The surface this nanobody covers is largely helical, a patch where charged side chains sit among hydrophobic ones. It belongs to a LysR family transcriptional regulator from Thermofilum pendens, and the sequence here may be just one domain of that protein.

Target sequence: MSSGSGGGIPHAVKVKFKVWLEGENGALLGEGGVELLRAIQETGSLKEAAKRLNYSYSFAWRYLRKLENRLGFRLVRTLRGGKVGGAAELTDEALRLLEIYTLAEETVRRVVERINLAVAENSL

Starting nanobody: QVQLQESGGGLVQAGGSLRLSCVASGRISDGTIMVWFRQAPGKERKFVAAIGLFTKFYAESVKGRFTISRDNAKNTVHLQMNSLKPEDTAVYYCHSYNILTRKTYWGKGTQVTVSS

Computed backbone of the complex, before any changes:
Amino acid sequence: MSSGSGGGIPHAVKVKFKVWLEGENGALLGEGGVELLRAIQETGSLKEAAKRLNYSYSFAWRYLRKLENRLGFRLVRTLRGGKVGGAAELTDEALRLLEIYTLAEETVRRVVERINLAVAENSL
Amino acid sequence: QVQLQESGGGLVQAGGSLRLSCVASGRISDGTIMVWFRQAPGKERKFVAAIGLFTKFYAESVKGRFTISRDNAKNTVHLQMNSLKPEDTAVYYCHSYNILTRKTYWGKGTQVTVSS
Repeated sequence: MSSGSGGGIPHAVKVKFKVWLEGENGALLGEGGVELLRAIQETGSLKEAAKRLNYSYSFAWRYLRKLENRLGFRLVRTLRGGKVGGAAELTDEALRLLEIYTLAEETVRRVVERINLAVAENSL
Repeated sequence: QVQLQESGGGLVQAGGSLRLSCVASGRISDGTIMVWFRQAPGKERKFVAAIGLFTKFYAESVKGRFTISRDNAKNTVHLQMNSLKPEDTAVYYCHSYNILTRKTYWGKGTQVTVSS
């Protein structure tokens, strides 16, 4: 039997979440890194990806290098030319990490959505 | 826009096998993860297996019995189900998720019934 209303949480309250991949020595890849990798894959360029994310090219390059150092392998390879702002694509390892992250994120989102439905049904 | 259609369900005796197929109306890109879920009457949808370009995952309850595979030339994902048990009885849903756009799609489901 359904419970009555009353005593629930205001309609404006929702549960939110964050996901990151973590290794033996700490965080490896979170939302910020995933957004950079997605932008690189979509644009084919580190420079254009940086621009989309409102980063300077030098900051995006250093951020990417830091991620690669923490992971122990390359995430991006330069294609023909190899110039600053030249063509880039994700490595197979980066795509594998994106698959893992995305599956985890979708799984958590489904759980959080069910929680938020229950919160709404038992509103204050 | 992607539409997913499952097939291959039916009635089977315990210990038997079925092969489910999920055909996508649009191109399955390299960035698409395909997932099988199942839902028994009165229960929540549960994860069964997932396949990306580089990854495969299985629920513990189906490891060793079920095999997920994909045929990109035919825009099709398969779930080979062996050693079926009555507790595998459920509607099986095909689901897709794109790692770049984060768009998702669901199929309509196919019934699998395993009799003892």

Residues are numbered sequentially along each chain, with no antibody numbering scheme. Every structure and effect on binding below is a model's presumably reasonable guess, and none has been measured. Each step makes one or two swaps in the parent sequence, meaning the best design up to that point.

## Step 1: F54L and R102K

The nanobody's Phe54, in CDR2, lies across the target's Asp92, Leu95, Arg96 and Glu99. Its Arg102, in CDR3, forms a salt bridge with target Glu105 but sits near the like charges of Arg38 and Arg109.

With F54L and R102K, predicted binding comes out weaker than for the parent sequence. Leu54 keeps the backbone hydrogen bonds but stops packing against Glu99, while Lys102 pairs with target Glu35 instead of Glu105. A leucine may cover this patch less well than a flat ring, though either swap could be responsible.

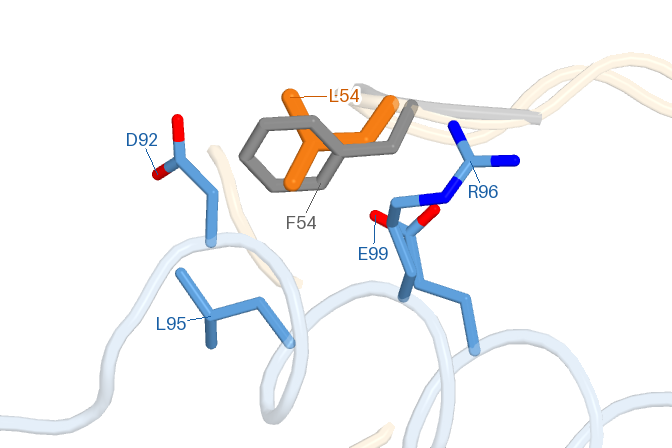
F54L beside Asp92, Leu95, Arg96 and Glu99, with the old side chain in gray, the new one in orange and target residues in blue. Only one of the repeated predictions is pictured each time, with dashes for its possible hydrogen bonds; the text goes by what most predictions agree on, which may be fewer bonds.

## Step 2: G31Y and L53K

Gly31, in CDR1, has no lasting contact with the target. Leu53, in CDR2, makes only a backbone hydrogen bond to target Glu99.

For G31Y with L53K, the model expects binding to rise. Tyr31 packs against the target's Gln41 and Leu95 and hydrogen bonds to Gln41, while Lys53 simply keeps the backbone bond. The new contacts point to tyrosine, which offers both a ring and a polar tip, but neither swap is tested alone. Both enter the parent sequence.

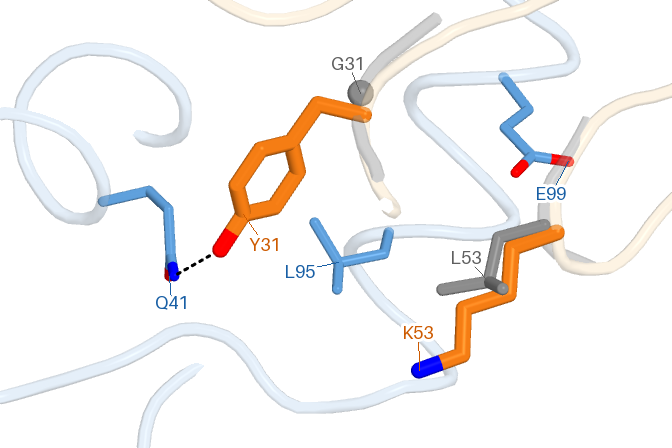
G31Y and L53K with the target's Gln41, Leu95 and Glu99.

## Step 3: G52K and L100M

Gly52, in CDR2, only grazes target Glu99. The nanobody's Leu100, in CDR3, rests against the target's Arg38, Gln41 and Glu42.

By the model's reckoning, the G52K and L100M variant is a far weaker binder than the parent sequence. The model cannot place it on the target with confidence, so there are no contacts to explain the drop.

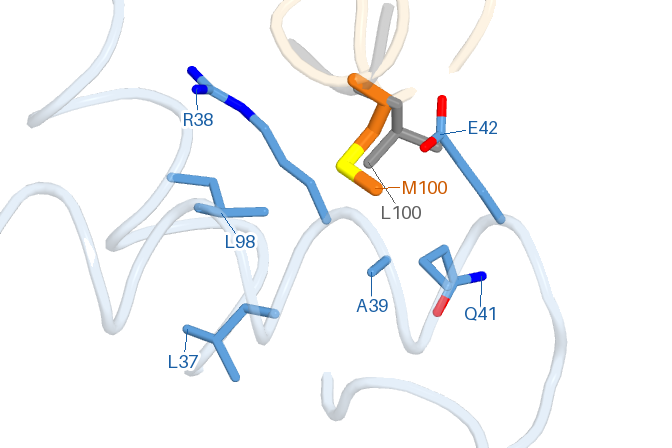
L100M laid over the parent's pose, near the target's Arg38, Gln41, Glu42 and Leu98.

## Step 4: L100W

This swap puts the largest aromatic side chain where the nanobody's Leu100 meets target Arg38, Gln41 and Glu42.

With L100W, computed binding comes out much weaker than for the parent sequence. Trp100 gives up Glu42 and reaches the target's Leu90, Leu95 and Leu98, which sounds attractive. But the nanobody's Tyr31 loses its hold on Gln41, and its Ile99 stops packing against Glu99. The big ring probably wins its contacts by displacing useful neighbors.

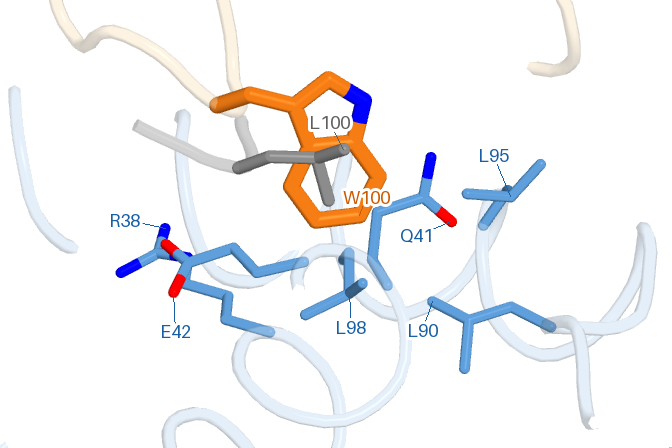
L100W among the target's Arg38, Gln41, Glu42, Leu90, Leu95 and Leu98.

## Step 5: G52D and L100Y

An acid replaces the nanobody's Gly52, at the edge of target Glu99, and tyrosine replaces its Leu100, against Arg38, Gln41 and Glu42.

For G52D with L100Y, the model expects binding to fall sharply. No reliable pose emerges. Charge repulsion from Glu99 and crowding by the ring are both plausible, but neither can be checked.

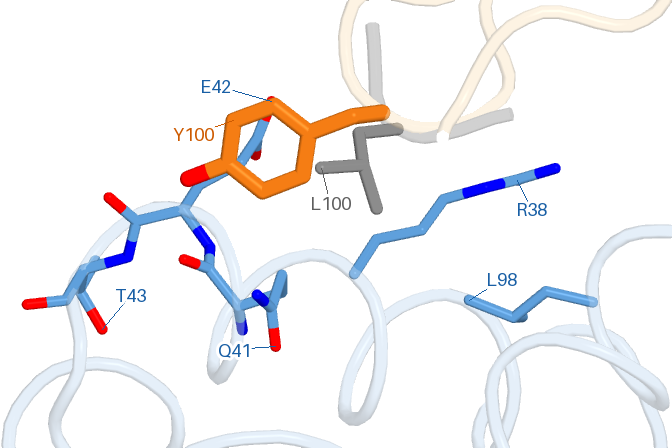
L100Y superimposed on the parent's pose, near the target's Arg38, Gln41 and Glu42.

## Step 6: I33L

Ile33, in CDR1, packs against target Glu99. Leucine is the same size but branches farther from the backbone.

By the model's reckoning, the I33L variant is about as good a binder as the parent sequence. Leu33 keeps Glu99 and adds the target's Thr102 and Leu103, so touching more residues does not guarantee a predicted gain. Either shape seems to fit, and isoleucine stays.

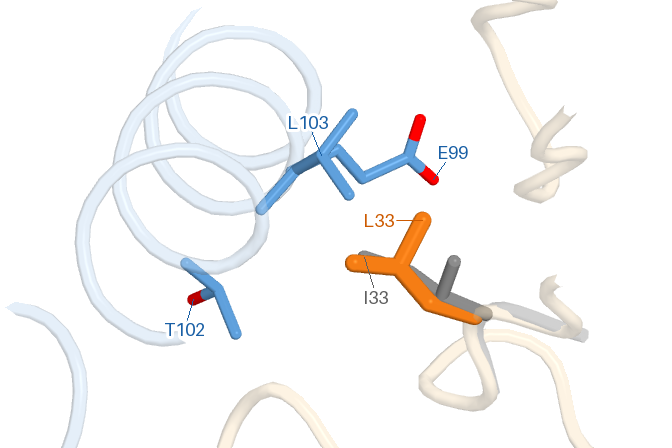
I33L against the target's Glu99, Thr102 and Leu103.

## Step 7: Y97G and L100Y

Tyr97, in CDR3, leans on the target's Thr102 and Glu106. Farther along that loop, Leu100 touches target Arg38, Gln41 and Glu42.

With Y97G and L100Y, predicted binding comes out far weaker than for the parent sequence. Gly97 makes no steady contact, Tyr100 loses Glu42, and the nanobody's Ile99 comes away from target Thr102. Glycine may loosen the loop, and the result also fits a dislike of large rings at nanobody position 100.

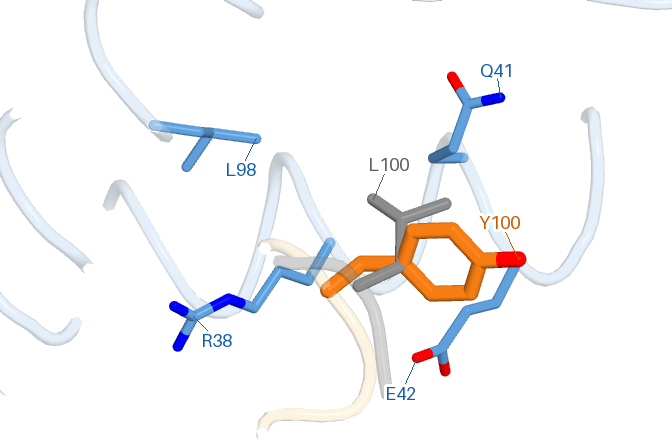
L100Y with the target's Arg38, Gln41, Glu42 and Leu98.

## Step 8: Y31W and G52I

The nanobody's Tyr31 hydrogen bonds to target Gln41 and packs against it and Leu95. Its Gly52 just brushes Glu99.

For Y31W with G52I, the model expects binding to drop steeply. It finds no trustworthy pose, which leaves the cause open. Tryptophan lacks tyrosine's hydroxyl, and isoleucine's early branch may sit badly in CDR2.

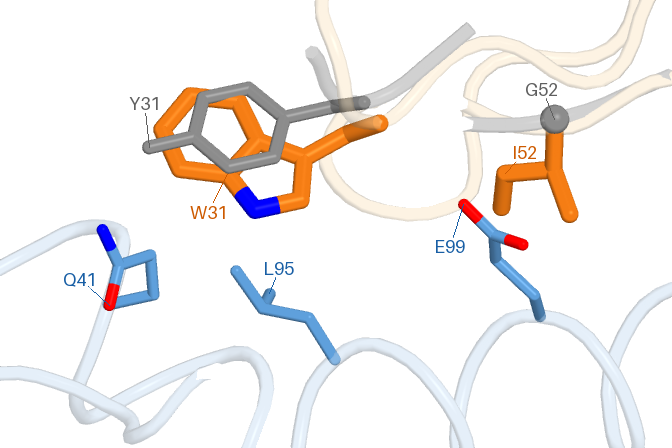
Y31W and G52I laid over the parent's pose, with the target's Gln41, Leu95 and Glu99.

## Step 9: I99S and T101N

The nanobody's Ile99, in CDR3, packs against target Leu98, Glu99 and Thr102, and its backbone hydrogen bonds to Arg38. Nearby Thr101 hardly reaches target Glu42.

By the model's reckoning, the I99S and T101N variant is a weaker binder than the parent sequence. Ser99 keeps the backbone bond but loses Glu99, and Asn101 remains peripheral. The nanobody's His95 also drops a hydrogen bond to target Arg110. The likelier cost is putting small, polar serine where a hydrophobic side chain fills the space.

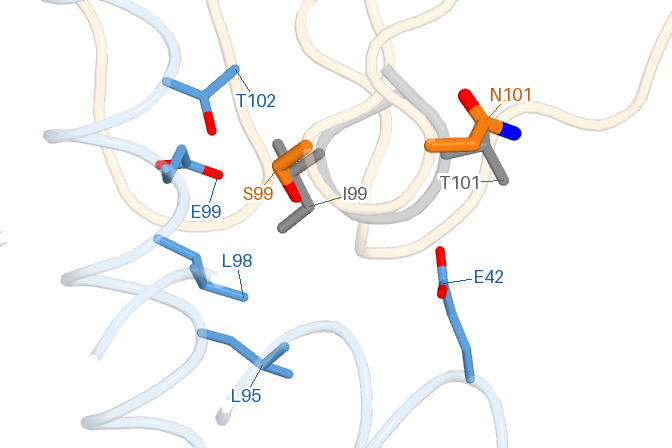
I99S and T101N near the target's Glu42, Leu98, Glu99 and Thr102.

## Step 10: L100I

The nanobody's Leu100, against target Arg38, Gln41 and Glu42, changes shape here without changing size.

With L100I, modelled binding comes out stronger than for the parent sequence. Ile100 keeps Gln41 and Glu42 but lets go of Arg38, and the nanobody's His95 loses its bond to Arg110. These contacts do not explain the gain, although branching near the backbone might steady the loop. The swap joins the parent sequence.

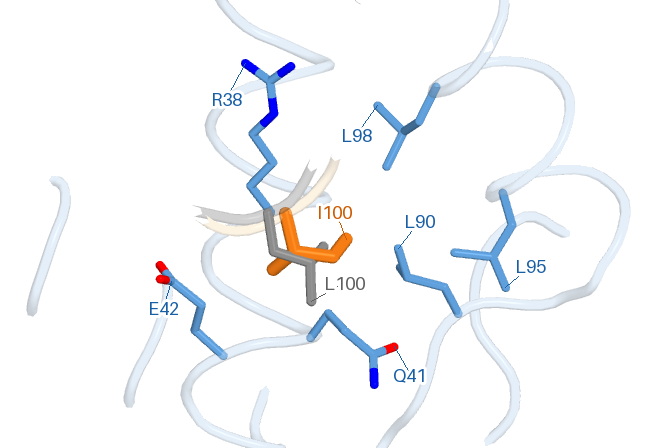
L100I beside the target's Arg38, Gln41 and Glu42.

## Step 11: D30K and T55L

Asp30, in CDR1, has only a glancing contact with target Glu99. Thr55, in CDR2, hydrogen bonds to that glutamate through both backbone and side chain.

For D30K with T55L, the model expects binding to hold. Lys30 touches target Leu95. Leu55 keeps the backbone bond and packs against the target's Glu99 and Ile100, perhaps making up for the lost hydroxyl. Neither swap is kept at this step.

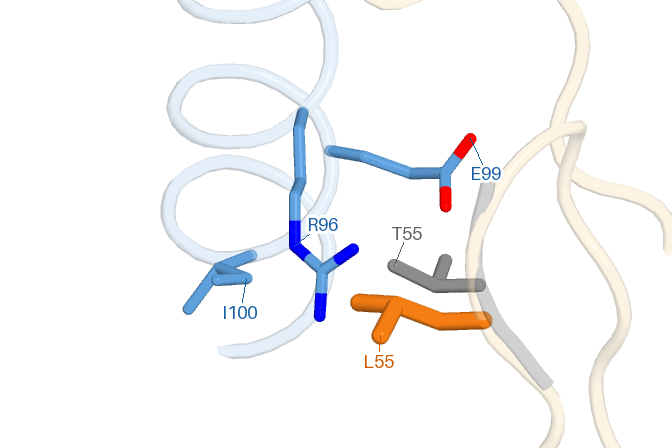
T55L with the target's Arg96, Glu99 and Ile100.

## Step 12: I99V and I100L

The nanobody's Ile99 sits on target Leu98, Glu99 and Thr102 and bonds to Arg38. Its Ile100 touches Gln41 and Glu42.

By the model's reckoning, the I99V and I100L variant binds more weakly than the parent sequence. Val99 keeps the same partners, and Leu100 regains Arg38. Undoing step 10 could account for the decline, so valine's own effect is unclear.

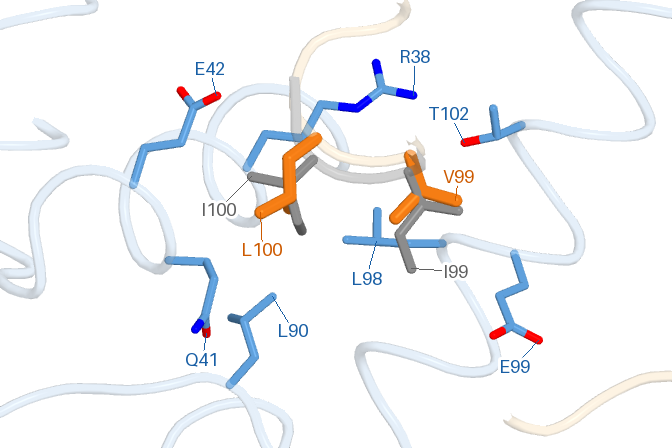
I99V and I100L with the target's Arg38, Gln41, Glu42, Leu98, Glu99 and Thr102.

## Step 13: G52L and Y97A

The nanobody's Gly52 skims target Glu99, while its Tyr97 now covers Thr102, Leu103 and Glu106.

With G52L and Y97A, predicted binding comes out about equal to the parent sequence. Leu52 packs against Glu99, so glycine is not essential there, but the nanobody's Phe54 and Thr55 lose their hydrogen bonds to that glutamate. Ala97 scarcely meets the target, yet the nanobody's Ile33, Val35 and Phe37 gain contact with target Thr102, Leu103 and Thr107, respectively. Gains and losses may cancel, and the parent sequence stands.

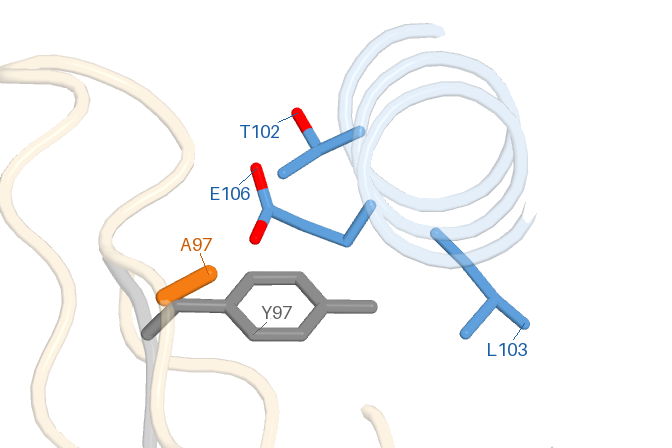
Y97A facing the target's Thr102, Leu103 and Glu106.

## Step 14: I33N and F54W

The nanobody's Ile33 rests on target Glu99, and its Phe54 spans Asp92, Leu95, Arg96 and Glu99.

For I33N with F54W, the model expects binding to fall a long way. Trp54 keeps the same partners, but Asn33 nearly loses Glu99, and the nanobody's Ala50 leaves target Leu103. A new bond from its Tyr97 to Leu103's backbone does not compensate. Position 33 probably needs a hydrophobic side chain, though tryptophan's bulk may contribute.

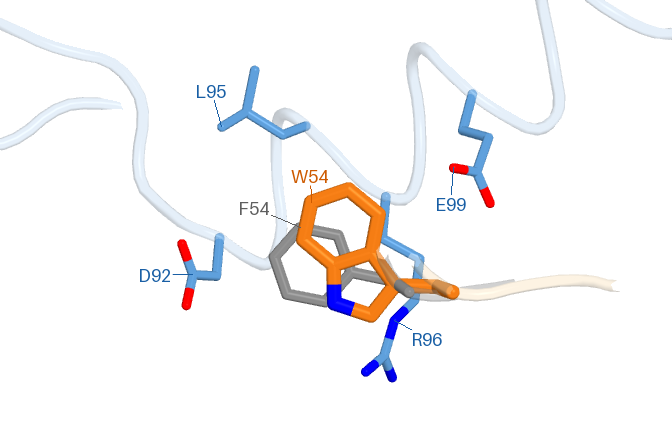
F54W over the target's Asp92, Leu95, Arg96 and Glu99.

## Step 15: K53R and T55L

The nanobody's Lys53 and Thr55 both make backbone hydrogen bonds to target Glu99, and Thr55 adds one from its side chain.

By the model's reckoning, the K53R and T55L variant binds about as well as the parent sequence. Both backbone bonds survive, Arg53 forms a salt bridge with target Asp92, and Leu55 packs against target Ile100. Salt bridges exposed to water often add little, which may apply here. The parent sequence is unchanged.

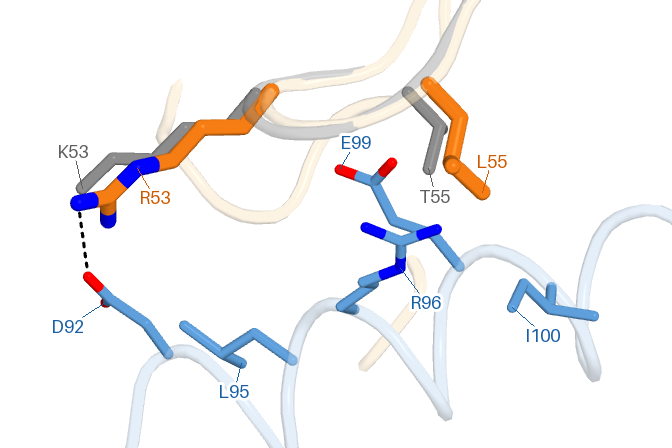
K53R and T55L with the target's Asp92, Arg96, Glu99 and Ile100.

## Step 16: T55L and Y97A

The nanobody's Thr55 hydrogen bonds to target Glu99, and its Tyr97 lies on Thr102, Leu103 and Glu106.

With T55L and Y97A, computed binding comes out stronger than for the parent sequence. Leu55 keeps the backbone bond and packs against the target's Arg96 and Ile100. With Ala97, the nanobody's Ile33, Val35 and Phe37 gain the same contacts as in step 13, while its Arg102 moves away from target Glu105 and Arg109. Removing the ring may let the nanobody settle closer, this time with CDR2 still bonded to Glu99. Neither swap is tested alone, so the credit goes to the pair, and both are kept.

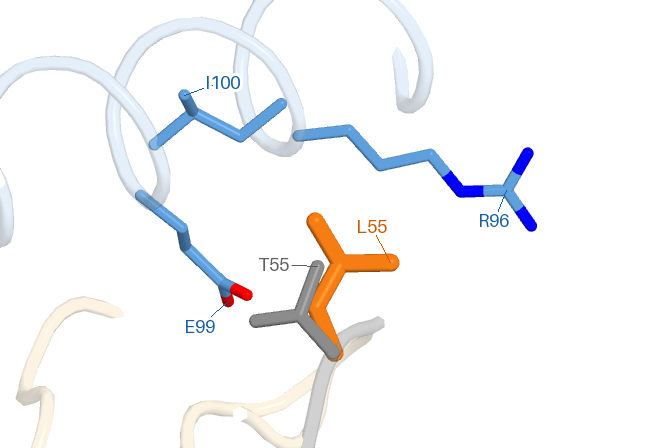
T55L beside the target's Arg96, Glu99 and Ile100.

## The final design

The best design overall comes from step 16 and carries G31Y, L53K, T55L, Y97A and L100I. It is predicted to bind far better than the starting nanobody, with a confidently modelled interface.

Final sequence: QVQLQESGGGLVQAGGSLRLSCVASGRISDYTIMVWFRQAPGKERKFVAAIGKFLKFYAESVKGRFTISRDNAKNTVHLQMNSLKPEDTAVYYCHSANIITRKTYWGKGTQVTVSS

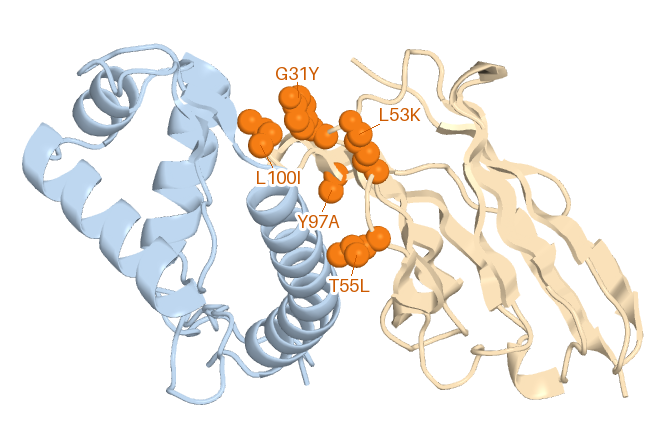
The whole final complex, with the target in pale blue, the nanobody in pale orange and side chains that differ from the start as orange spheres.

## What this target wants

The predictions favor a binder that covers the helix running from the target's Asp92 to Arg114. Target Glu99 is the hub, taking backbone hydrogen bonds from nanobody positions 53 to 55. Around it, the favored nanobody side chains are mostly hydrophobic: phenylalanine at 54, leucine at 55, isoleucine or leucine at 33, and isoleucine at 99. Alanine at 97, paired with Leu55, appears to let the nanobody's Val35 and Phe37 reach target Leu103 and Thr107.

At the target's Gln41 and Glu42, the predictions favor tyrosine at nanobody position 31 and a compact isoleucine at 100. They argue against large rings at 100 and, less firmly because those swaps come in pairs, against polar side chains at 33 or 99. Position 52 calls for caution: leucine is tolerated alongside Ala97, but the variants with lysine, aspartate or isoleucine, each carrying a second swap, have no dependable pose.